Substitutions in a nanobody designed against a phage tail terminator protein

The target was the phage tail terminator protein from Zoogloea sp.

Target sequence: MIPDLPSVVTARLRAECAVLRDVGSAAGLDAVEDHLAAVPAAYVIPLAERPTEPPTAAQFSQLVDVAVGVVVVVSNASAYGERDISELVAVRRAVFAALLSWVPEGCLQGFAFGGGCLIKLSNNLLWWQDDFVTNYQEVL

Starting nanobody (VHH), numbered sequentially like the target: EVQLVESGGGLVQAGGSLRLFCAASGFTVSSSDMAWLRQAPGKRREWVALIDSDGFISYADSVKDRFTISRDNAKNTVSLQMNSLKPEDTAIYFCARPLGIFSMLWGQGTQVTVSS

Here is the predicted structure of the unmutated complex.
């Protein structure tokens, strides 16, 4: 069974991250930009799936790695020209606390951190993406 | 050749302290995301501490305020200071570096045993 992982992660972040004013899922980064309503916000996007072991002749299932991106958006306004990242740090800590080692419904292992990067700085907003990886068993 | 080698594990009494080290070769820890994870017998591997390439630090709730991750850029190492150790901290501790979305570099692990 293929889990609806973006929806599962979205629900987890809504339940666990009181700091977030908005949490949602989207098909990709462009869709997030179209629907941004409030900050600080987090949006879950699907990134990739990859089979990690071949099925055996006696098995009708396959282990699949799956990755989601969590795009956090925070205010980037600084009255004095220096970027204040304290809100970004607080939001990322809440997301990490909610997701790392947590086993989503339908998955076999807890999320691992897959890396993060700045997406953009625009319109007094900072966009940061952290990637999270888990796996599930697909029946073939 | 890229590798991670953990050290500093051992047997310690509850309430004690231990410092783990992770020596990196083939890349620079100061420009890398680095993590400590652990695996207790019969349990899934779990995240313990992370320090990213920008200096962001995060801990699992179960170790927060007891463990401290740090980097030594001159020695190209990451360390984990573990204070107020509890029997439930008994595990094999791994140093790890994400290499890509589905790729992780792991060390061999170092055993930590906390006796009651």

All structures and binding effects described here were predicted by computation, and none was measured experimentally.

(1) S58N, made in CDR2 of the starting template, was predicted to impair binding severely. Binder S58 had rested against target F96, and the mutant could not be placed reliably on the target. The larger, polar amide of asparagine may have been a poor fit beside that aromatic ring.

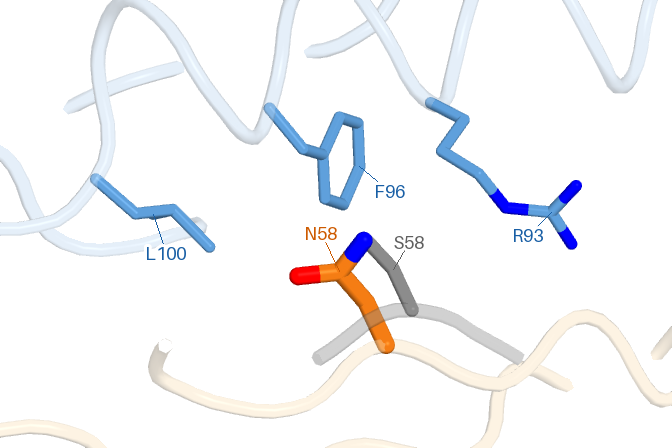
Binder S58N, with the old side chain in gray, the new one in orange and target R93, F96 and L100 in blue. Dashes in these pictures mark polar contacts in a single prediction; the text follows the consensus of the predictions, so the two can differ.

(2) D54E/F102N was predicted to diminish binding greatly. Binder D54 had only grazed target W128, whereas F102 in CDR3 had lain against target A48, E49, R50, D65, V66, A67 and V133, with a backbone hydrogen bond to R50. The mutant had no dependable binding mode. Loss of the broadly packed ring was the likelier cause, although neither substitution was tested alone.

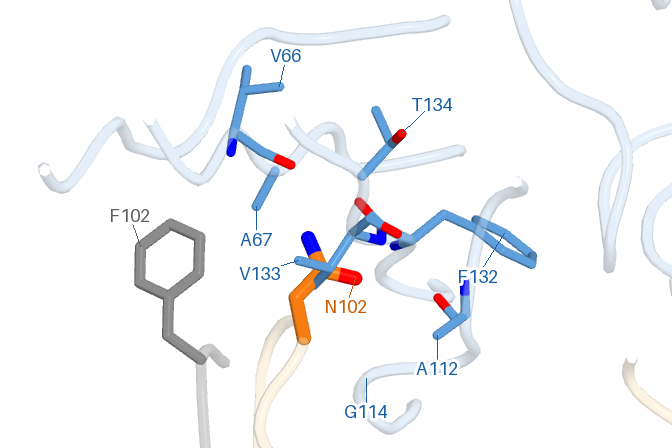
F102N overlaid on the template pose, with target residues including V66, A67 and V133.

(3) P98F/F102M, both in CDR3, was predicted to impair binding markedly. Binder P98 had packed against target G114, and no convincing complex emerged after the change. A phenyl ring may have been too bulky at position 98, or flexible methionine may have replaced the flat ring of F102 poorly.

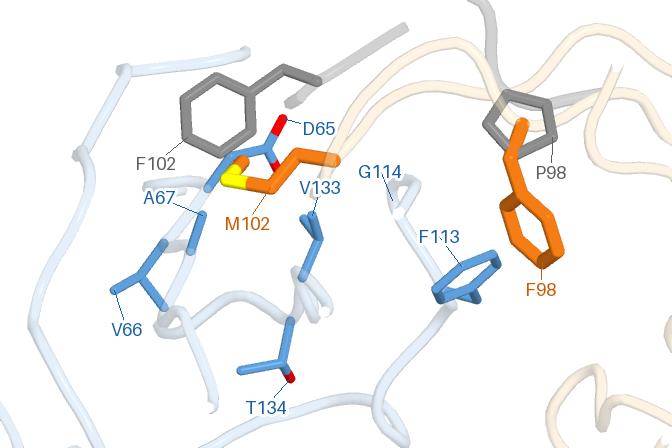
P98F and F102M overlaid on the template pose, near target D65, A67, F113, G114 and V133.

(4) For D33L/L50I/F56W/F102G, binding was predicted to be greatly diminished. Binder D33 in CDR1 had contacted target F113, L50 had met target F96 and F113, and F56 had covered target V89, R92, R93 and F96. The mutant altered all these side chains and removed that of F102. Its placement was uncertain, and no single substitution could be blamed.

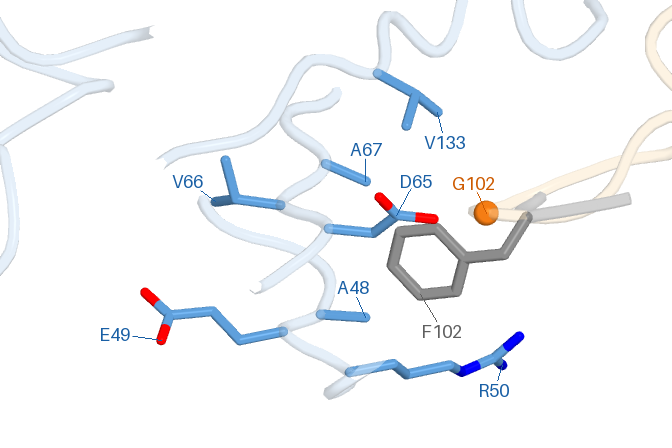
F102G beside target A48, E49, R50, D65, V66, A67 and V133.

(5) F56V alone was predicted to impair binding severely. The ring of binder F56 had lain along the target helix bearing V89, R92, R93 and F96, and without it no reliable complex was obtained. Valine is also hydrophobic, but it was probably too short to span the arginine side chains and the neighbouring aromatic ring.

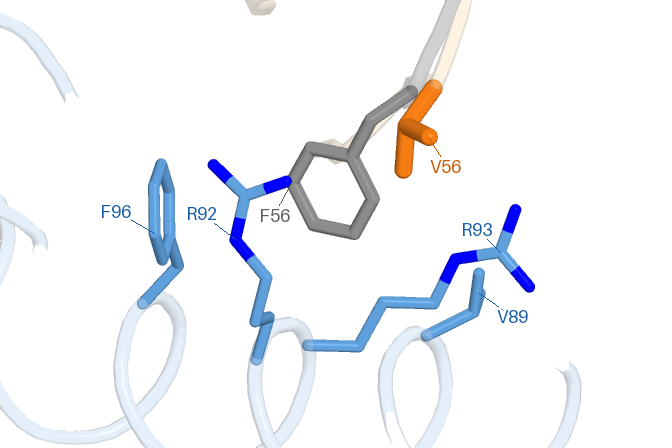
F56V overlaid on the template pose, with target V89, R92, R93 and F96.

(6) S58G was predicted to diminish binding sharply. It removed the binder side chain that met target F96 and left the nanobody without a well-defined position. The lost packing, or the extra backbone freedom that glycine gave CDR2, could have been responsible.

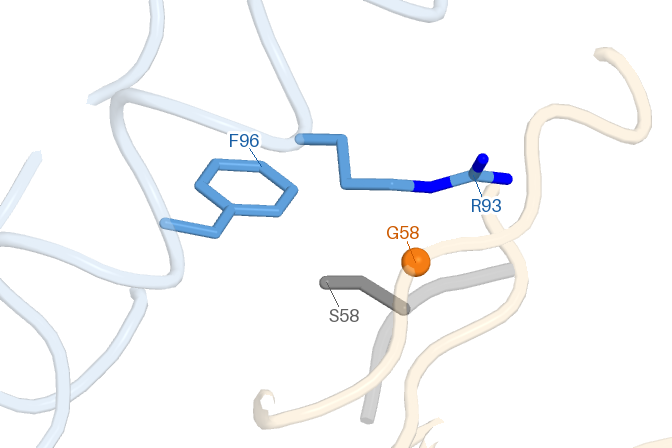
S58G beside target R93 and F96.

(7) D54S was predicted to improve binding, and this mutant became the template. Binder D54 had brushed target W128, while S54 made similarly marginal contact with target R92. The substitution removed a negative charge from the edge of the interface, but these faint contacts did not explain the gain.

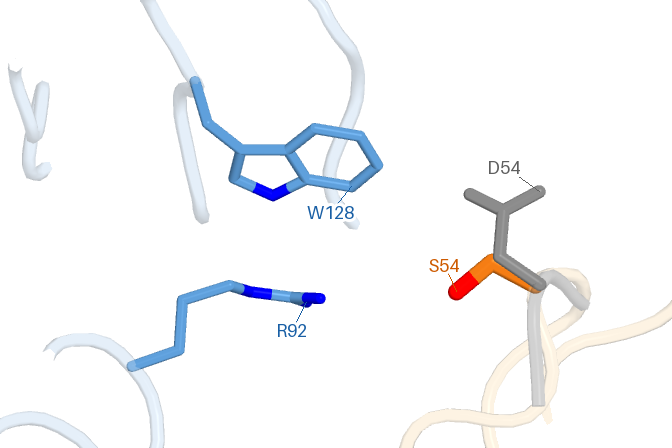
D54S beside target R92 and W128.

(8) S58L was predicted to impair binding and was not kept. Binder L58 retained the contact with target F96 and also reached R93, while binder P98 regained packing against target G114. The added contacts brought no net benefit, which suggested that position 58 was better served by a small side chain.

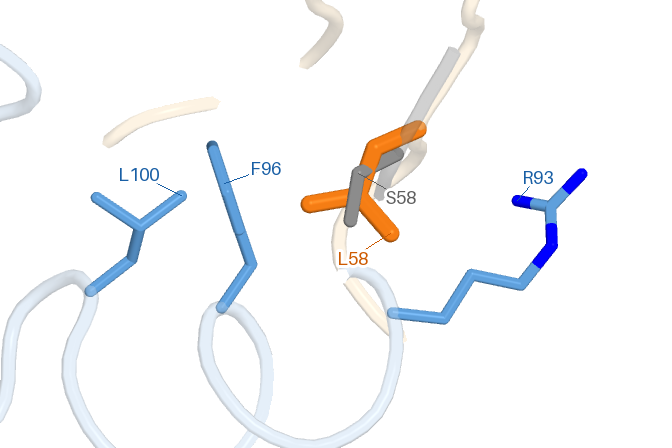
S58L among target R93, F96 and L100.

(9) D33T/D52E/S58K/F102V was predicted to diminish binding greatly. In the template, binder D33 had only skimmed target F113 and G115, D52 had formed a salt bridge with target R92, and S58 had met target F96. No trustworthy arrangement was found for the mutant. A long, positive lysine near target R93 and the loss of the binder's F102 ring were both plausible causes, but their effects could not be separated.

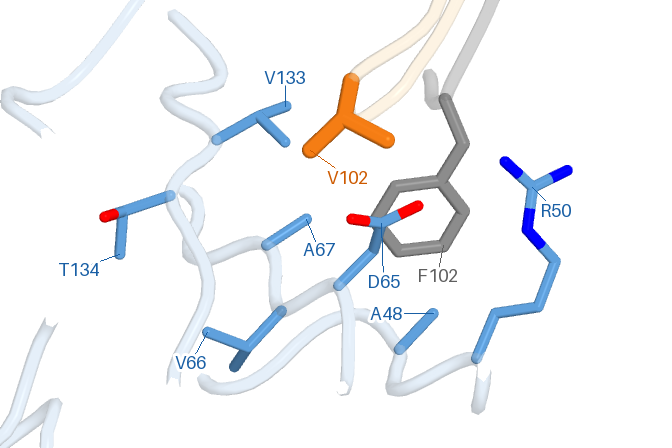
F102V overlaid on the template pose, near target A48, R50, D65, A67 and V133.

(10) With D52S, binding was predicted to be impaired. The salt bridge from binder D52 to target R92 disappeared, and serine made no lasting contact in its place. In the framework, binder R44 gained packing against target L108, and W47 gained a hydrogen bond to the backbone of target F111. These apparently did not make up for the lost charge pair.

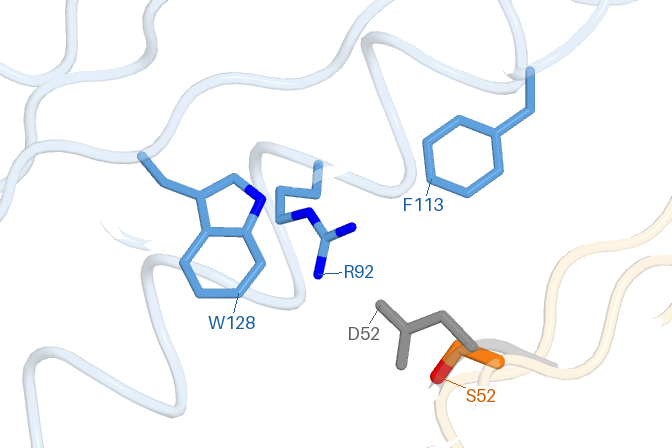
D52S beside target R92, F113 and W128.

(11) P98I/I101V was predicted to boost binding, and both substitutions joined D54S in the template. Binder P98 had scarcely reached target F113, whereas I98 packed against F113 and G114. Binder V101 gave up the contact of I101 with target L47, kept A67, and added G114 and D131, along with a main-chain hydrogen bond to the backbone of G114. Binder F102 lost contact with target V66. The pair seemed to seat CDR3 more closely on the strand carrying G114, where the absence of a side chain leaves the backbone accessible, but neither substitution could be credited alone.

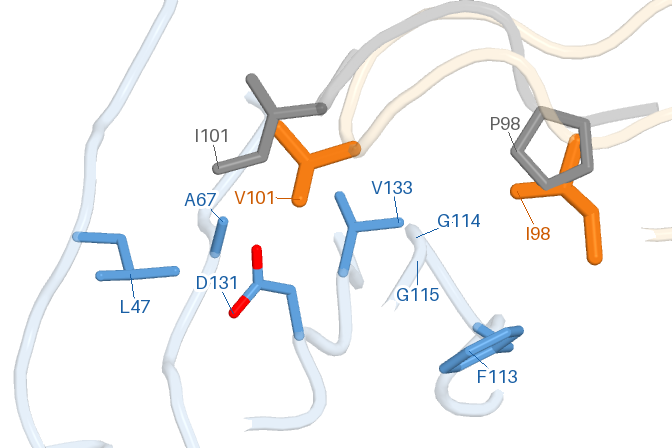
P98I and I101V with target L47, A67, F113, G114 and D131.

(12) S54F/F56G/I98L/G100M was predicted to impair binding severely. The mutant, which could not be positioned with confidence, lacked the binder F56 ring that had covered the target helix. That loss may have been enough, given mutant 5. However, it also reshaped binder residue 98 against target F113 and G114, and added bulk at positions 54 and 100, which had made only glancing contacts.

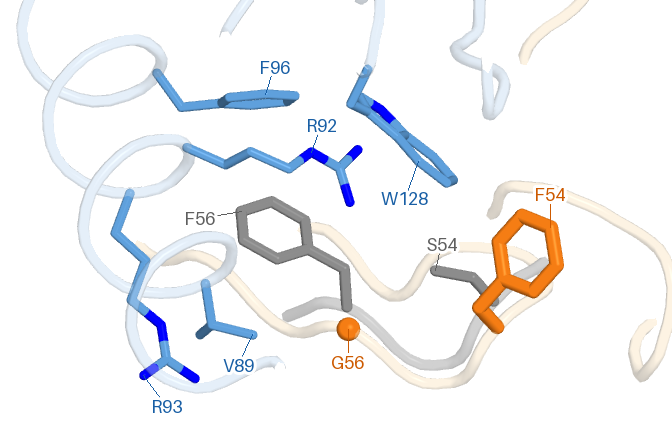
S54F and F56G overlaid on the template pose, with target V89, R92, R93, F96 and W128.

(13) D52E alone was predicted to diminish binding greatly. Binder D52 had paired with target R92, and although glutamate preserved the charge, no reliable complex resulted. The extra methylene group may have misplaced the carboxylate in this particular template.

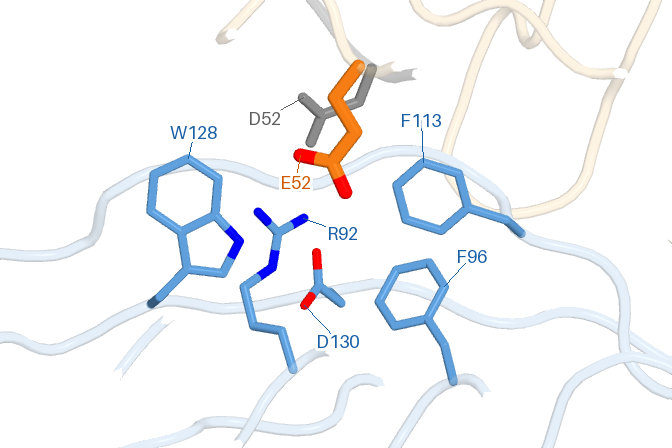
D52E overlaid on the template pose, with target R92, F96, F113, W128 and D130.

(14) D52E/S58A/S103D/M104V was predicted to improve binding, and all four substitutions were carried forward. Binder E52 kept the salt bridge with target R92 despite lying near the like-charged target D130, and A58 kept the packing against target F96. Binder residue 103 made no persistent contact before or after, and V104 lost the slight contact of M104 with target A112 and F113. Elsewhere, binder W47 exchanged packing against target A112 and F113 for F96, V101 gained target V133, and F102 lost its backbone hydrogen bond to target R50. The contrast with mutant 13 implied that the effect of E52 depended on the accompanying substitutions. The small, nonpolar alanine may have suited target F96, but its contribution was not isolated.

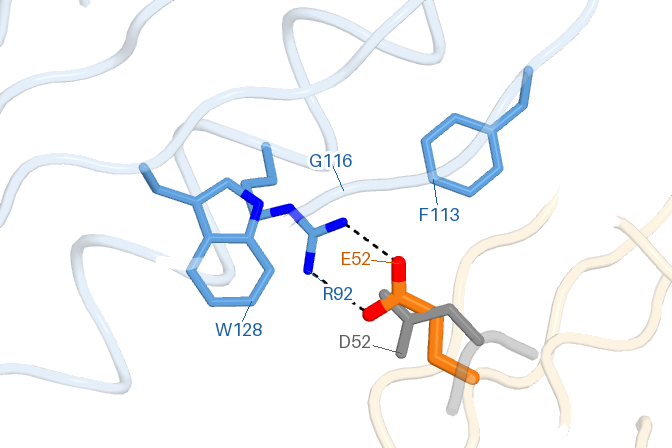
D52E beside target R92, F113, G116 and W128.

(15) I98E/V101I was predicted to impair binding markedly. Binder E98 only grazed target F113 and G114, where I98 had packed. Binder I101 regained target L47 and kept A67 and D131, but lost G114 and V133 as well as the main-chain hydrogen bond. Binder E52 gained contact with target F113, and F102 recovered target V66 and its hydrogen bond to R50, without rescuing the mutant. Both substitutions may have loosened CDR3 from the strand, one by setting a charge on a nonpolar surface and the other by adding bulk.

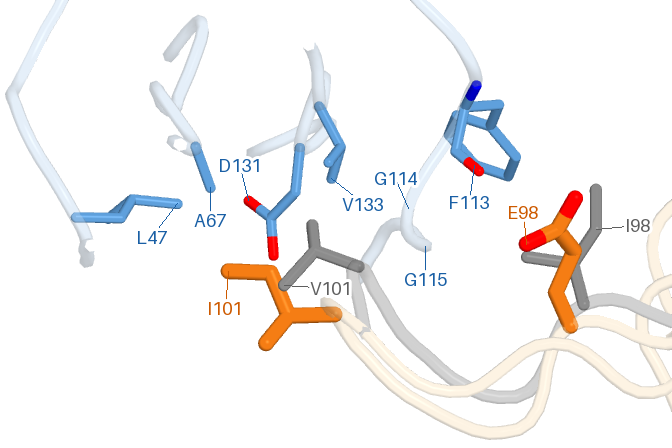
I98E and V101I with target L47, A67, F113, G114, D131 and V133.

(16) For F56R/A58L, binding was predicted to be sharply diminished. Binder F56 and A58 had both packed against target F96, and the mutant had no well-supported binding mode. Arginine may have been repelled by target R92 and R93, while leucine at position 58 had already been unfavourable on its own in mutant 8.

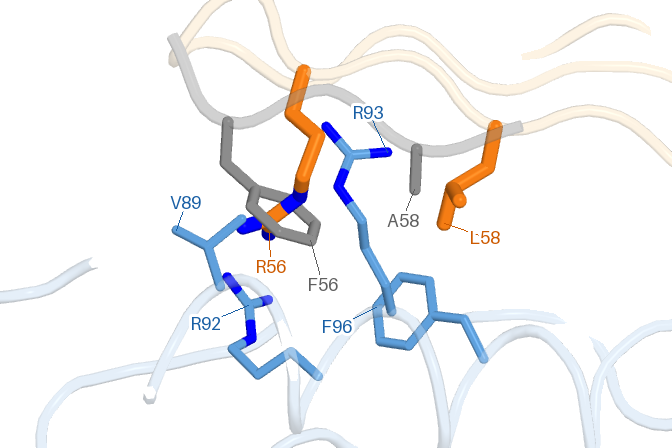
F56R and A58L beside target V89, R92, R93 and F96.

(17) E52Q/I98T/G100L/F102E was predicted to impair binding severely. It neutralised the binder's partner for target R92, made residue 98 smaller and more polar, and enlarged residue 100 beside target G114. It also replaced the F102 ring, which had met target A48, R50, D65 and V133, with a carboxylate. The resulting complex was too uncertain to show which change mattered most.

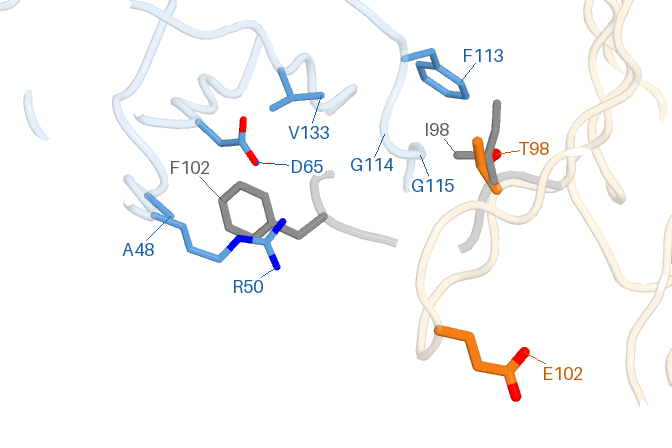
I98T and F102E overlaid on the template pose, near target A48, R50, D65, F113, G114 and V133.

The best design overall was mutant 14, which carried D52E/D54S/S58A/P98I/I101V/S103D/M104V relative to the starting nanobody. Together these substitutions were predicted to improve binding greatly, and the interface was modelled with confidence.

Final sequence: EVQLVESGGGLVQAGGSLRLFCAASGFTVSSSDMAWLRQAPGKRREWVALIESSGFIAYADSVKDRFTISRDNAKNTVSLQMNSLKPEDTAIYFCARILGVFDVLWGQGTQVTVSS

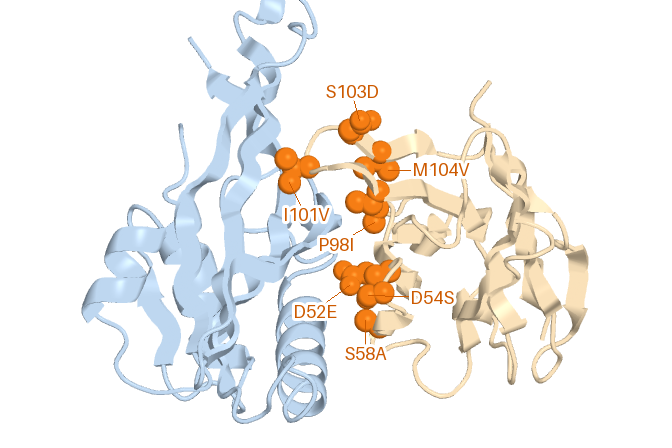
The whole final complex, with the target in pale blue, the binder in pale orange and the side chains that differ from the start as orange spheres.

The predictions favoured a binder that covered both the target helix from V89 to F96 and the adjoining strands. At the helix, they favoured phenylalanine at binder position 56 and a small side chain, serine or alanine, at 58. Binder L50 bridged target F96 and F113, and I57 made a backbone hydrogen bond to target R93. An acid at binder position 52 paired with target R92, although glutamate was favourable only alongside S58A/S103D/M104V. Serine was preferred to aspartate at 54, for reasons the contacts did not reveal.

At the strands, the favoured CDR3 combined hydrophobic I98 against target F113 and G114, compact V101 hydrogen-bonded to the G114 backbone, and aromatic F102 against target A48, R50, D65 and V133. Every mutant lacking F102 was predicted to bind far less well, though each also carried other substitutions. In the framework, binder R44 met target V103 and L108, and W47 met target F96, L100 and S101; neither position was varied.

The predictions argued against shrinking binder F56, removing the acid at 52, or placing glycine, asparagine or leucine at 58. On the weaker evidence of combined substitutions, they also disfavoured charged residues at 56, 58, 98 and 102, and bulky residues at 100.